# Shaping a nanobody interface against MprA

The target is the response regulator MprA from Burkholderiaceae, possibly a single domain of it.

Target sequence: MHQPLRILVVDDHELGAQAVALAMTFAGYEAQFAFSGEDALRRLASWTPDIAILDVNMPPPNGFQLAATLRGRRDTEGIYLIAHTSMEESEVQNQGVQAGFDAFCRKGAGADPLMAIISDVQAPN

Starting nanobody (VHH): QLQLVESGGGLVQAGGSMRLSCAASRNIAFIRVGWHRQAPGKQRELVAKILVRRTNYADSVKGRFTISRDNTKNTVYLQMNSLKVEDTAVYYCAATDWEAGATYWGQGTQVTVSS

The predicted pose of the binder on its target:
């Protein structure tokens, strides 16, 4: 009776977005990808994710702007937002909290840290 | 390497309240922190967790316990209200580093609820 979690991956690095979405699909999630914040907003008109994995370094709207936009809309304010970036946590910490991110994951460690965060969202432990 | 120090435990009468603190040795704003407990003869169980702005609770404590965070003090709290004898346990704070796949534990603090 349960539905798989819906995951949206937003990253202007197209191969990276596709690779992450593919990894989510292999893990049993329903995954889609978008290559810009604008494309992500367009997809949200007809498909609401449970979790969005946002690169913060994108052409406007960047990941911080996109996160803030989603938090300002009642239909998307509940989406679990993961910042996925090559930047250090200390560089994004204040902006990420202010924009409304729920988690931070640095790029470069493969999909395992993302999977651990997503698994924690599902499980009460 | 992250060090956690619990405090605030002790003896309390059933129906009473108590607040536990978990002080961290570094910034924990993006760190997943959980309170766990272990009663005598039982397995350690997660009681509550917080990650950034989201919280979750075990069914046995929902509505009675509240987890919160003060990032300016690198401290996570567990407010325990309407305590029951079955809440008696050693309470542990745990923090998870997703990149390392490692969990760091405090030493534990005893909570004893008397009838």
């Amino acid at each position: 009776m349960h539905q798989p979690l819906r995951i949206l991956v937003v990253d202007d690095h197209e191969l990276g977005a596709q690779a992450v979405a593919l990894a989510m699909t292999f893990a049993g999630y329903e995954a889609q990808f978008a290559f810009s914040g604008e494309d992500a907003l367009r997809r949200l008109a007809s498909w609401t994710p449970d979790i969005a994995i946002l690169d913060v370094n994108m052409p406007p709207p960047n990941g911080f702007q996109l996160a803030a936009t989603l938090r300002g809309r009642r239909d998307t304010e509940g989406i679990y937002l993961i910042a996925h970036t090559s930047m250090e946590e200390s560089e994004v910490q204040n902006q990420g909290v202010q924009a409304g991110f729920d988690a931070f994951c640095r790029k470069g460690a493969g999909a395992d840290p993302l999977m651990a965060i997503i698994s924690d969202v599902q499980a009460p432990n | 390497q992250l060090q956690l120090v619990e405090s605030g435990g002790g003896l309390v009468q059933a129906g009473g309240s108590m607040r536990l603190s978990c002080a961290a040795s570094r910034n924990i704003a993006f760190i997943r922190v959980g309170w766990h407990r272990q009663a005598p003869g039982k397995q350690r169980e997660l009681v509550a967790k917080i990650l950034v702005r989201r919280t979750n609770y075990a069914d046995s404590v929902k509505g009675r316990f509240t987890i919160s965070r003060d990032n300016t003090k690198n401290t996570v709290y567990l407010q325990m209200n309407s305590l029951k004898v079955e809440d008696t346990a050693v309470y542990y704070c745990a923090a998870t580093d997703w990149e390392a796949g490692a969990t760091y534990w405090g030493q534990g603090t005893q909570v004893t609820v008397s009838s």

Numbering runs sequentially along each chain, without an antibody scheme. All structures here are predicted, and each verdict on binding is computed from those models rather than measured.

The site on MprA centres on the strand from A103 to R106. Around it lie a helical patch carrying E89, Q93 and V97, a helix carrying A116, I117 and D120, the neighbourhood of Y80 and D102, and the tail ending at N125. Each variant is compared with its parent, the best design so far.

## The target's charged residues and central strand

The first variant is R32L+L51F+R53N. In the parent, R32 of CDR1 forms a salt bridge with target D120. In CDR2, L51 grazes target Y80, D102 and A103, while R53 pairs with target D102 and rests against the target's like-charged R71.

Predicted binding is far weaker, and the starting design stays. No reliable pose emerges, so the new contacts are unknown. Removing two salt bridges is a plausible cause, but the three replacements cannot be judged separately.

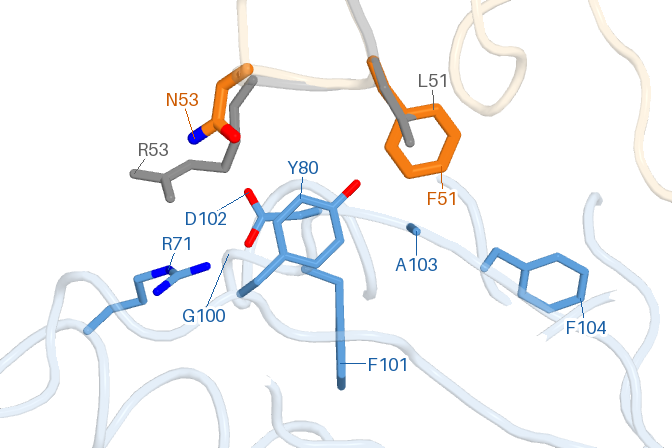
L51F and R53N, overlaid on the parent's pose near target R71, Y80 and D102, with old side chains gray, new ones orange and target residues blue. Only one of the repeated predictions is pictured each time, with dashes for its possible hydrogen bonds; some don't hold up in repeat predictions, and the text doesn't count them.

E99N replaces a CDR3 glutamate that forms a salt bridge with target R106. This variant outperforms the parent in silico and takes its place. N99 hydrogen-bonds to the backbone of target F104 and R106 and lies against F104 and C105. An amide can both donate and accept hydrogen bonds, which probably suits this strand better than a longer, charged side chain does.

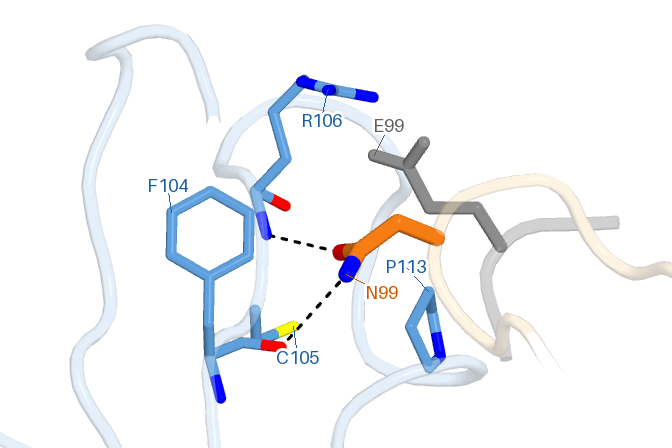
E99N beside target F104, C105 and R106.

R32Y puts an aromatic ring in place of the arginine paired with target D120. The variant is predicted to bind worse and is set aside. Y32 hardly reaches the aspartate, and its neutral hydroxyl is probably a poor substitute for a positive charge.

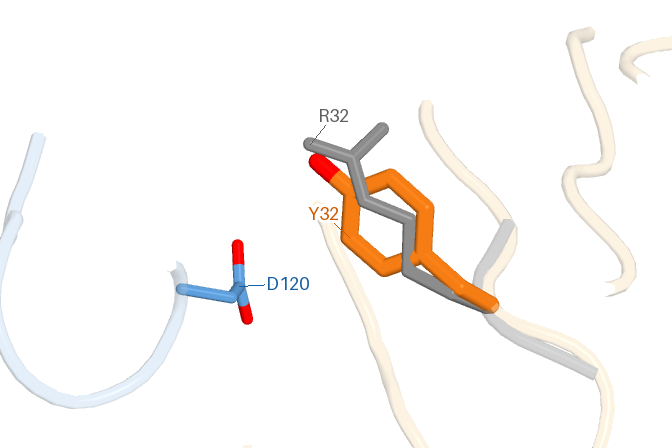
R32Y beside target D120.

R54Q alters a CDR2 arginine that, although close to target R71, forms a salt bridge with target D102, leans on Y80 and hydrogen-bonds to the backbone of G78 and I79. Predicted binding is weaker, so R54 stays. Q54 retains only the Y80 contact. Glutamine apparently lacks the reach and charge to engage both the backbone and the aspartate.

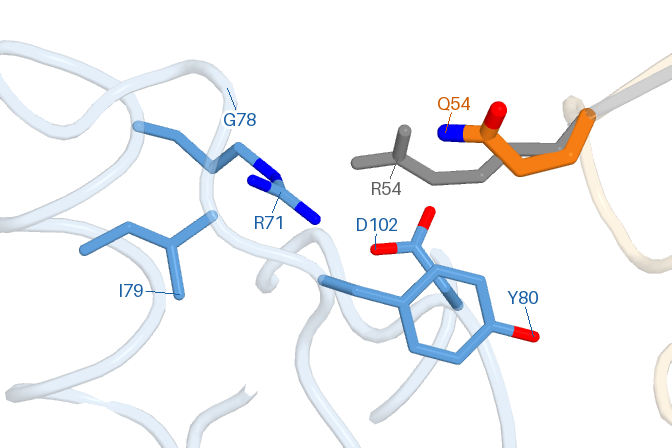
R54Q among target G78, I79, Y80 and D102.

## CDR3 and the D120 helix

W98F shrinks the CDR3 ring that lies against target A116, I117 and D120. The variant outperforms its parent in silico by a wide margin and is carried forward. F98 touches the same three residues, so the contacts alone do not explain the gain. A smaller, wholly nonpolar ring may simply fit this helix surface better.

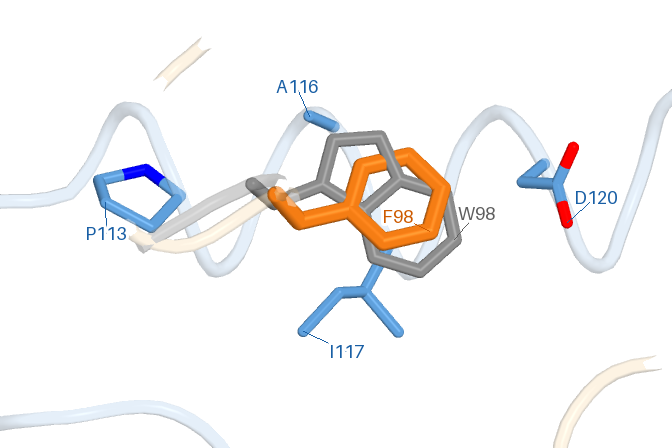
W98F against target A116, I117 and D120.

F98Y adds a hydroxyl to the ring on that same patch. It is predicted to bind worse, and F98 is kept. Y98 preserves the packing and even adds a hydrogen bond to target D120. Stripping water from the hydroxyl may cost more than the bond returns, so an extra hydrogen bond need not be a gain.

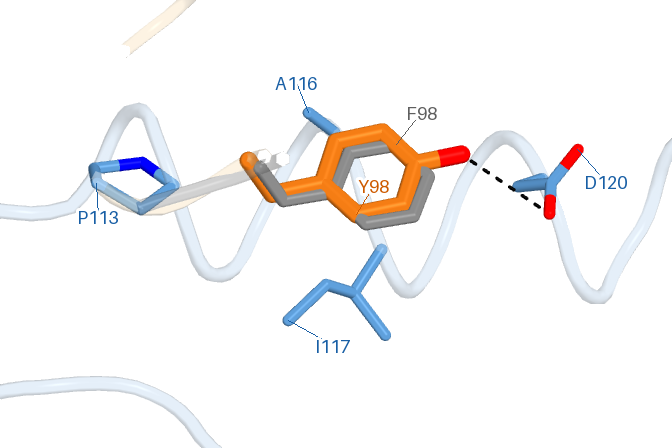
F98Y against target A116, I117 and D120.

## CDR1 and CDR2 around Q93 and D102

N27T+R53L+Y57L spans two loops. Binder N27 hydrogen-bonds to target Q93, R53 pairs with target D102, and Y57 only brushes target N125.

The combination underperforms in silico and is dropped. Neither T27 nor L53 holds a stable contact, and L57 remains marginal. Elsewhere, binder A29 and L51 settle against target Q93 and A103 respectively, while binder F30 loses target G96 and binder N99 loses target C105. The lost polar interactions may be responsible, though no single replacement is isolated.

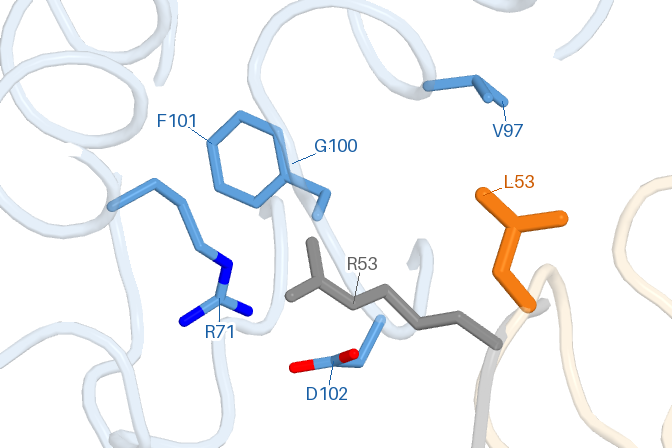
R53L near target R71 and D102.

F30R replaces a CDR1 ring that spreads across target E89, Q93, G96, V97, A103 and F104. Predicted binding falls sharply, and the parent stands. The variant cannot be placed on the target with confidence. Although E89 offers an opposite charge, much of this patch is nonpolar, and burying arginine there is probably costly.

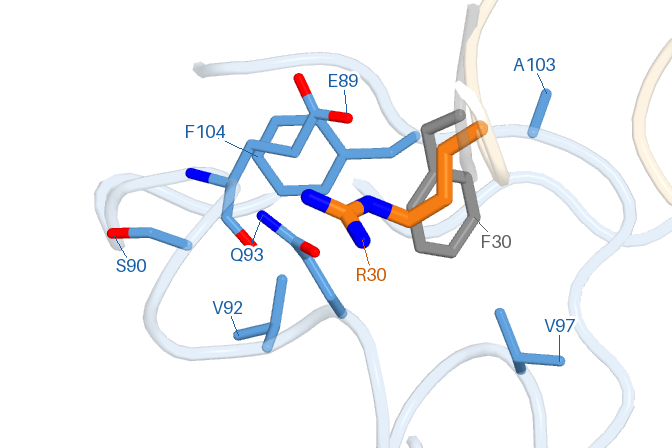
F30R, overlaid on the parent's pose near target E89, Q93, V97 and F104.

N27D turns the amide that touches and hydrogen-bonds to target Q93 into a carboxylate. Predicted binding is essentially unchanged, so N27 remains. D27 keeps the hydrogen bond, while binder N99 gains one to target E89 and stops packing against target F104. Glutamine can donate a hydrogen bond to either side chain, which may explain the tolerance.

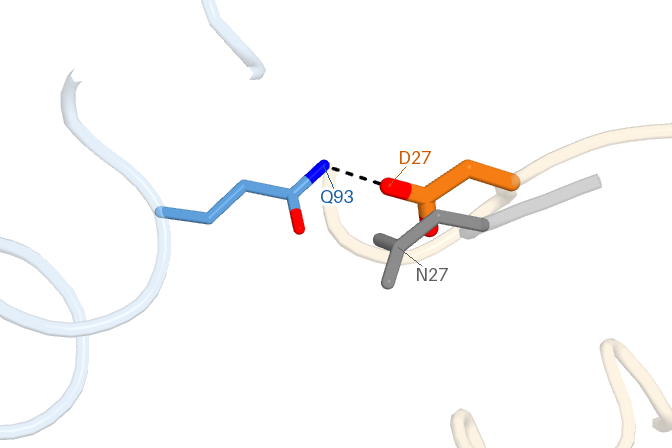
N27D beside target Q93.

R54W exchanges the arginine that links target G78, I79, Y80 and D102 for a large aromatic residue. This variant underperforms in silico and is not kept. W54 lies against target Y80 and V121, without the salt bridge or backbone hydrogen bonds. Together with R54Q, this suggests that the position depends on arginine's polar network, which added bulk does not replace.

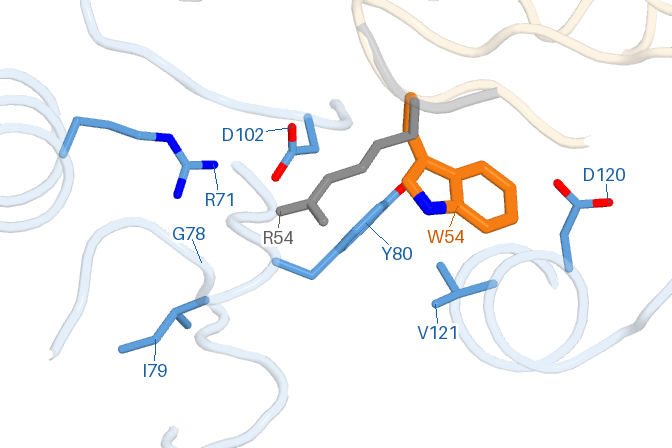
R54W among target Y80, D102 and V121.

N27S+R32H+V52A shortens three binder side chains: N27 at target Q93, R32 in its salt bridge with target D120, and V52 against target D102.

The variant is predicted to bind much worse, leaving the parent in place. S27 still hydrogen-bonds to Q93, A52 still touches D102, and binder F30 adds contacts with target F101 and D102. H32, however, scarcely meets D120. The missing salt bridge is the likeliest cause given R32Y, although the other replacements may contribute.

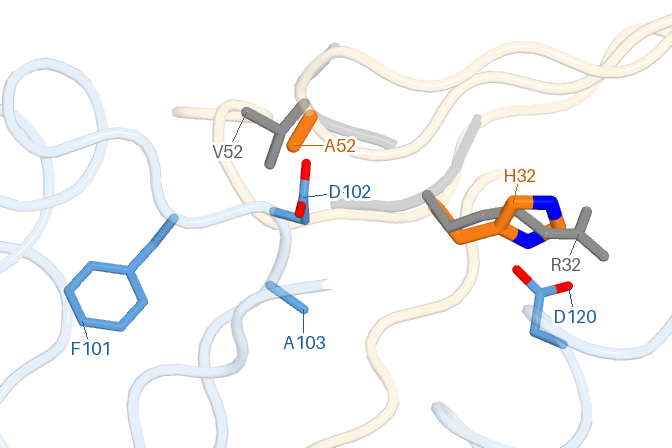
V52A and R32H with target D102 and D120.

## The target's tail and the surface from E89 to F104

A58S adds a hydroxyl to a CDR2 residue that just skims target N125. It ties with the parent in silico and is not adopted. S58 is equally peripheral, which probably explains the indifference, and binder N27 loses its packing against target Q93.

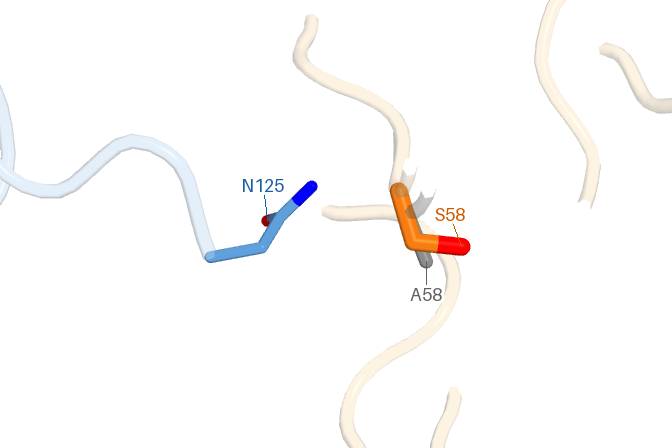
A58S near target N125.

F30M substitutes a flexible side chain for the ring covering target E89, Q93, G96, V97, A103 and F104. The variant is predicted to bind about as well as the parent, which is retained. M30 keeps E89, Q93 and F104. Binder V52 picks up packing against target F104 as binder N99 gives it up, and binder N27 lets go of target Q93. Set beside F30R, this suggests that hydrophobicity matters more here than an aromatic ring.

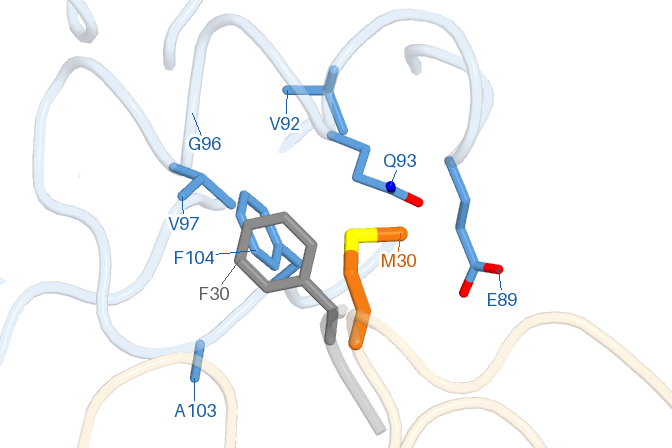
F30M among target E89, Q93, V97 and F104.

R53V places a short nonpolar residue where arginine pairs with target D102, close to target R71. Predicted binding weakens, and R53 stays. V53 makes little contact with D102. Binder A29 takes over from N27 in packing against target Q93, and binder F30 loses target G96. Any relief of repulsion from R71 seems too small to offset losing a positive, water-compatible side chain near the aspartate.

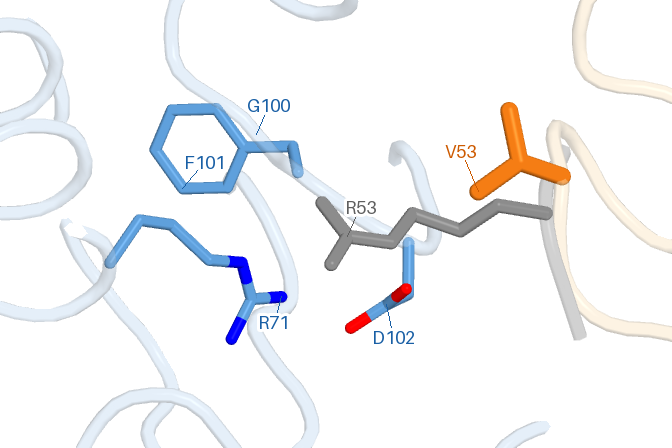
R53V near target R71 and D102.

A29I+F30M+A58T combines the methionine with two enlarged alanine positions. In the parent, A29 grazes target Q93 and V97, F30 covers its broad patch between target E89 and F104, and A58 hardly reaches target N125.

This variant is predicted to bind better and becomes the parent. I29 rests on target Q93, M30 on E89, Q93 and F104, and T58 on N125. Binder L51 and V52 gain target A103 and F104 respectively, while binder N27 releases Q93 and binder N99 loses its packing against F104. Since F30M alone is neutral, the gain plausibly comes from filling space at 29 or 58, or from the replacements acting together.

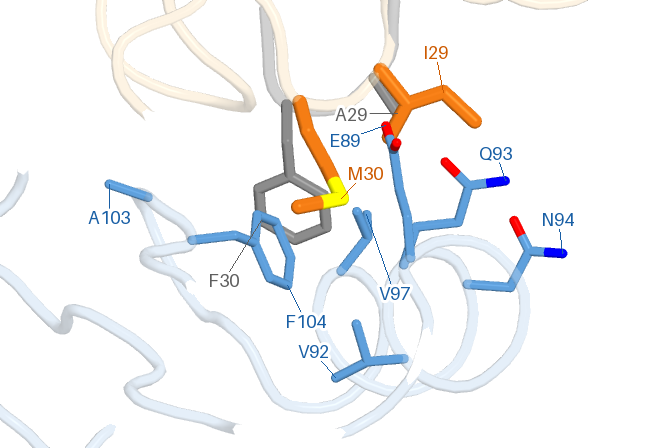
F30M and A29I with target E89, Q93, V97 and F104.

## CDR2 and CDR3 across the strand and the D120 helix

V52I+R54S+N99D changes three contacting residues. Binder V52 touches target D102 and F104, R54 holds target G78, I79, Y80 and D102, and N99 bonds to the target backbone at F104 and R106 while touching C105.

The variant underperforms heavily in silico and is discarded. I52 adds target A103, but S54 makes only a hydrogen bond to D102. D99 engages R106 and gives up F104 and C105. Other replacements of R54 also weaken predicted binding, and glutamate at 99 trails asparagine, so both changes are plausible contributors.

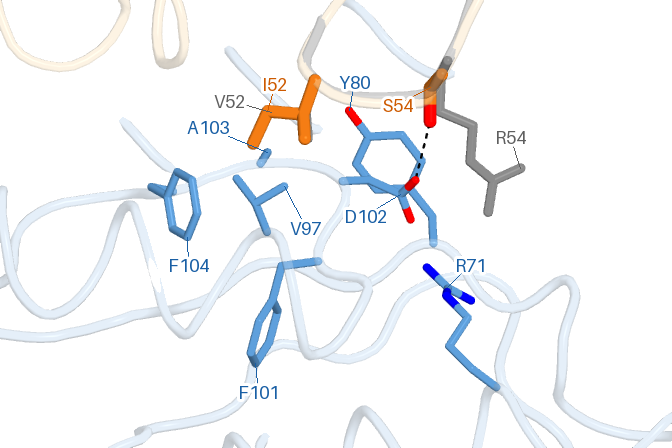
V52I and R54S near target Y80, D102, A103 and F104.

F98Y is now made in the current parent, where F98 still lies against target A116, I117 and D120. Predicted binding is again weaker, and phenylalanine stays. Y98 keeps those contacts and hydrogen-bonds to D120, while binder L51 loses target A103. The same result in two backgrounds strengthens the inference that this site prefers a ring without a polar group.

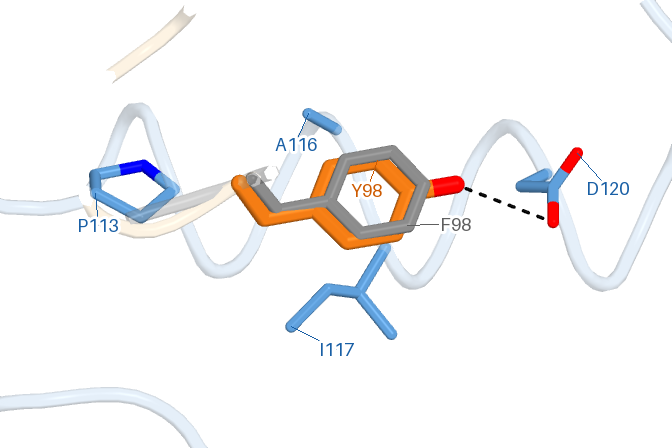
F98Y beside target P113, A116, I117 and D120.

## CDR1 and CDR2 around V97

I29L+M30F+R53K makes three conservative exchanges. Binder I29 touches target Q93, M30 touches target E89, Q93 and F104, and R53 sits against target R71 while pairing with D102.

Predicted binding stays about level, and the parent is kept. L29 and F30 both reach target V97, and F30 adds A103. K53 loses the salt bridge and only brushes V97. Binder R32 gains packing against target D120, and binder V52 loses target F104. The changes could be offsetting one another, or each could be neutral.

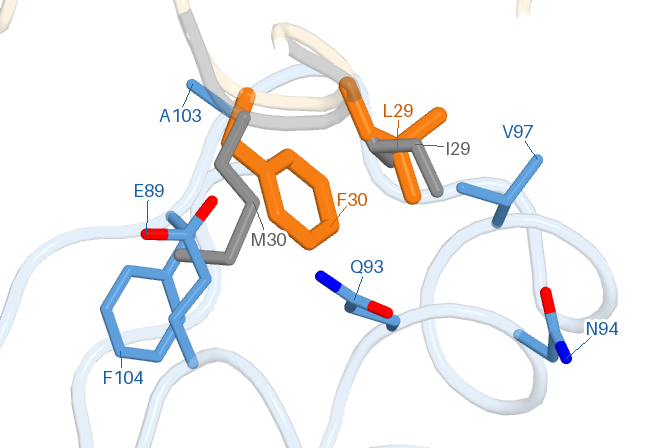
M30F and I29L with target E89, Q93, V97 and F104.

R53K alone replaces the arginine that contacts target R71 and D102. The variant matches the parent in silico and is not carried forward. K53 again leaves D102 and merely grazes target V97, so this salt bridge appears dispensable. Because valine underperforms here, a positive charge in the vicinity, or simply a long polar side chain, may be what counts.

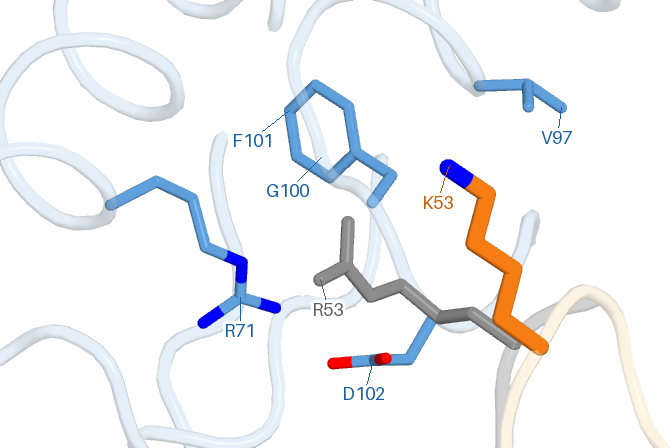
R53K near target R71, V97 and D102.

## The whole interface

The best design carries A29I+F30M+A58T+W98F+E99N. It is predicted to bind far better than the starting nanobody, and its interface is modelled with confidence.

Final sequence: QLQLVESGGGLVQAGGSMRLSCAASRNIIMIRVGWHRQAPGKQRELVAKILVRRTNYTDSVKGRFTISRDNTKNTVYLQMNSLKVEDTAVYYCAATDFNAGATYWGQGTQVTVSS

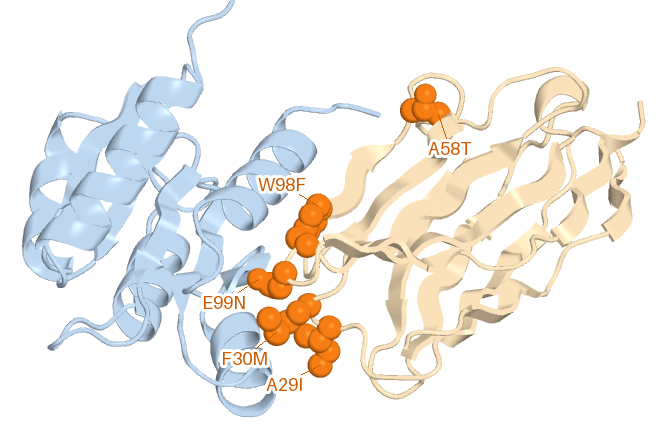
The final complex, with the target pale blue, the binder pale orange and side chains that differ from the start as orange spheres.

The predictions favor a binder that meets MprA's two aspartates with arginines: R32 at target D120, and R54 at target D102 and the backbone of G78 and I79. Binder K49 also pairs with D120, although it is never varied. Binder position 53 accepts either arginine or lysine.

In CDR3, the models prefer phenylalanine at 98 against target A116 and I117, and asparagine at 99 along the target strand's backbone. In CDR1, they favor a hydrophobic residue at 30, either methionine or phenylalanine. Isoleucine at 29 and threonine at 58 are favored as part of a combination with M30, while the bond from binder position 27 to target Q93 appears optional.

For predicted binding, the things to avoid are removing arginine from 32 or 54, placing it at 30, putting a small nonpolar residue at 53, using tryptophan or tyrosine at 98, and probably any acidic residue at 99.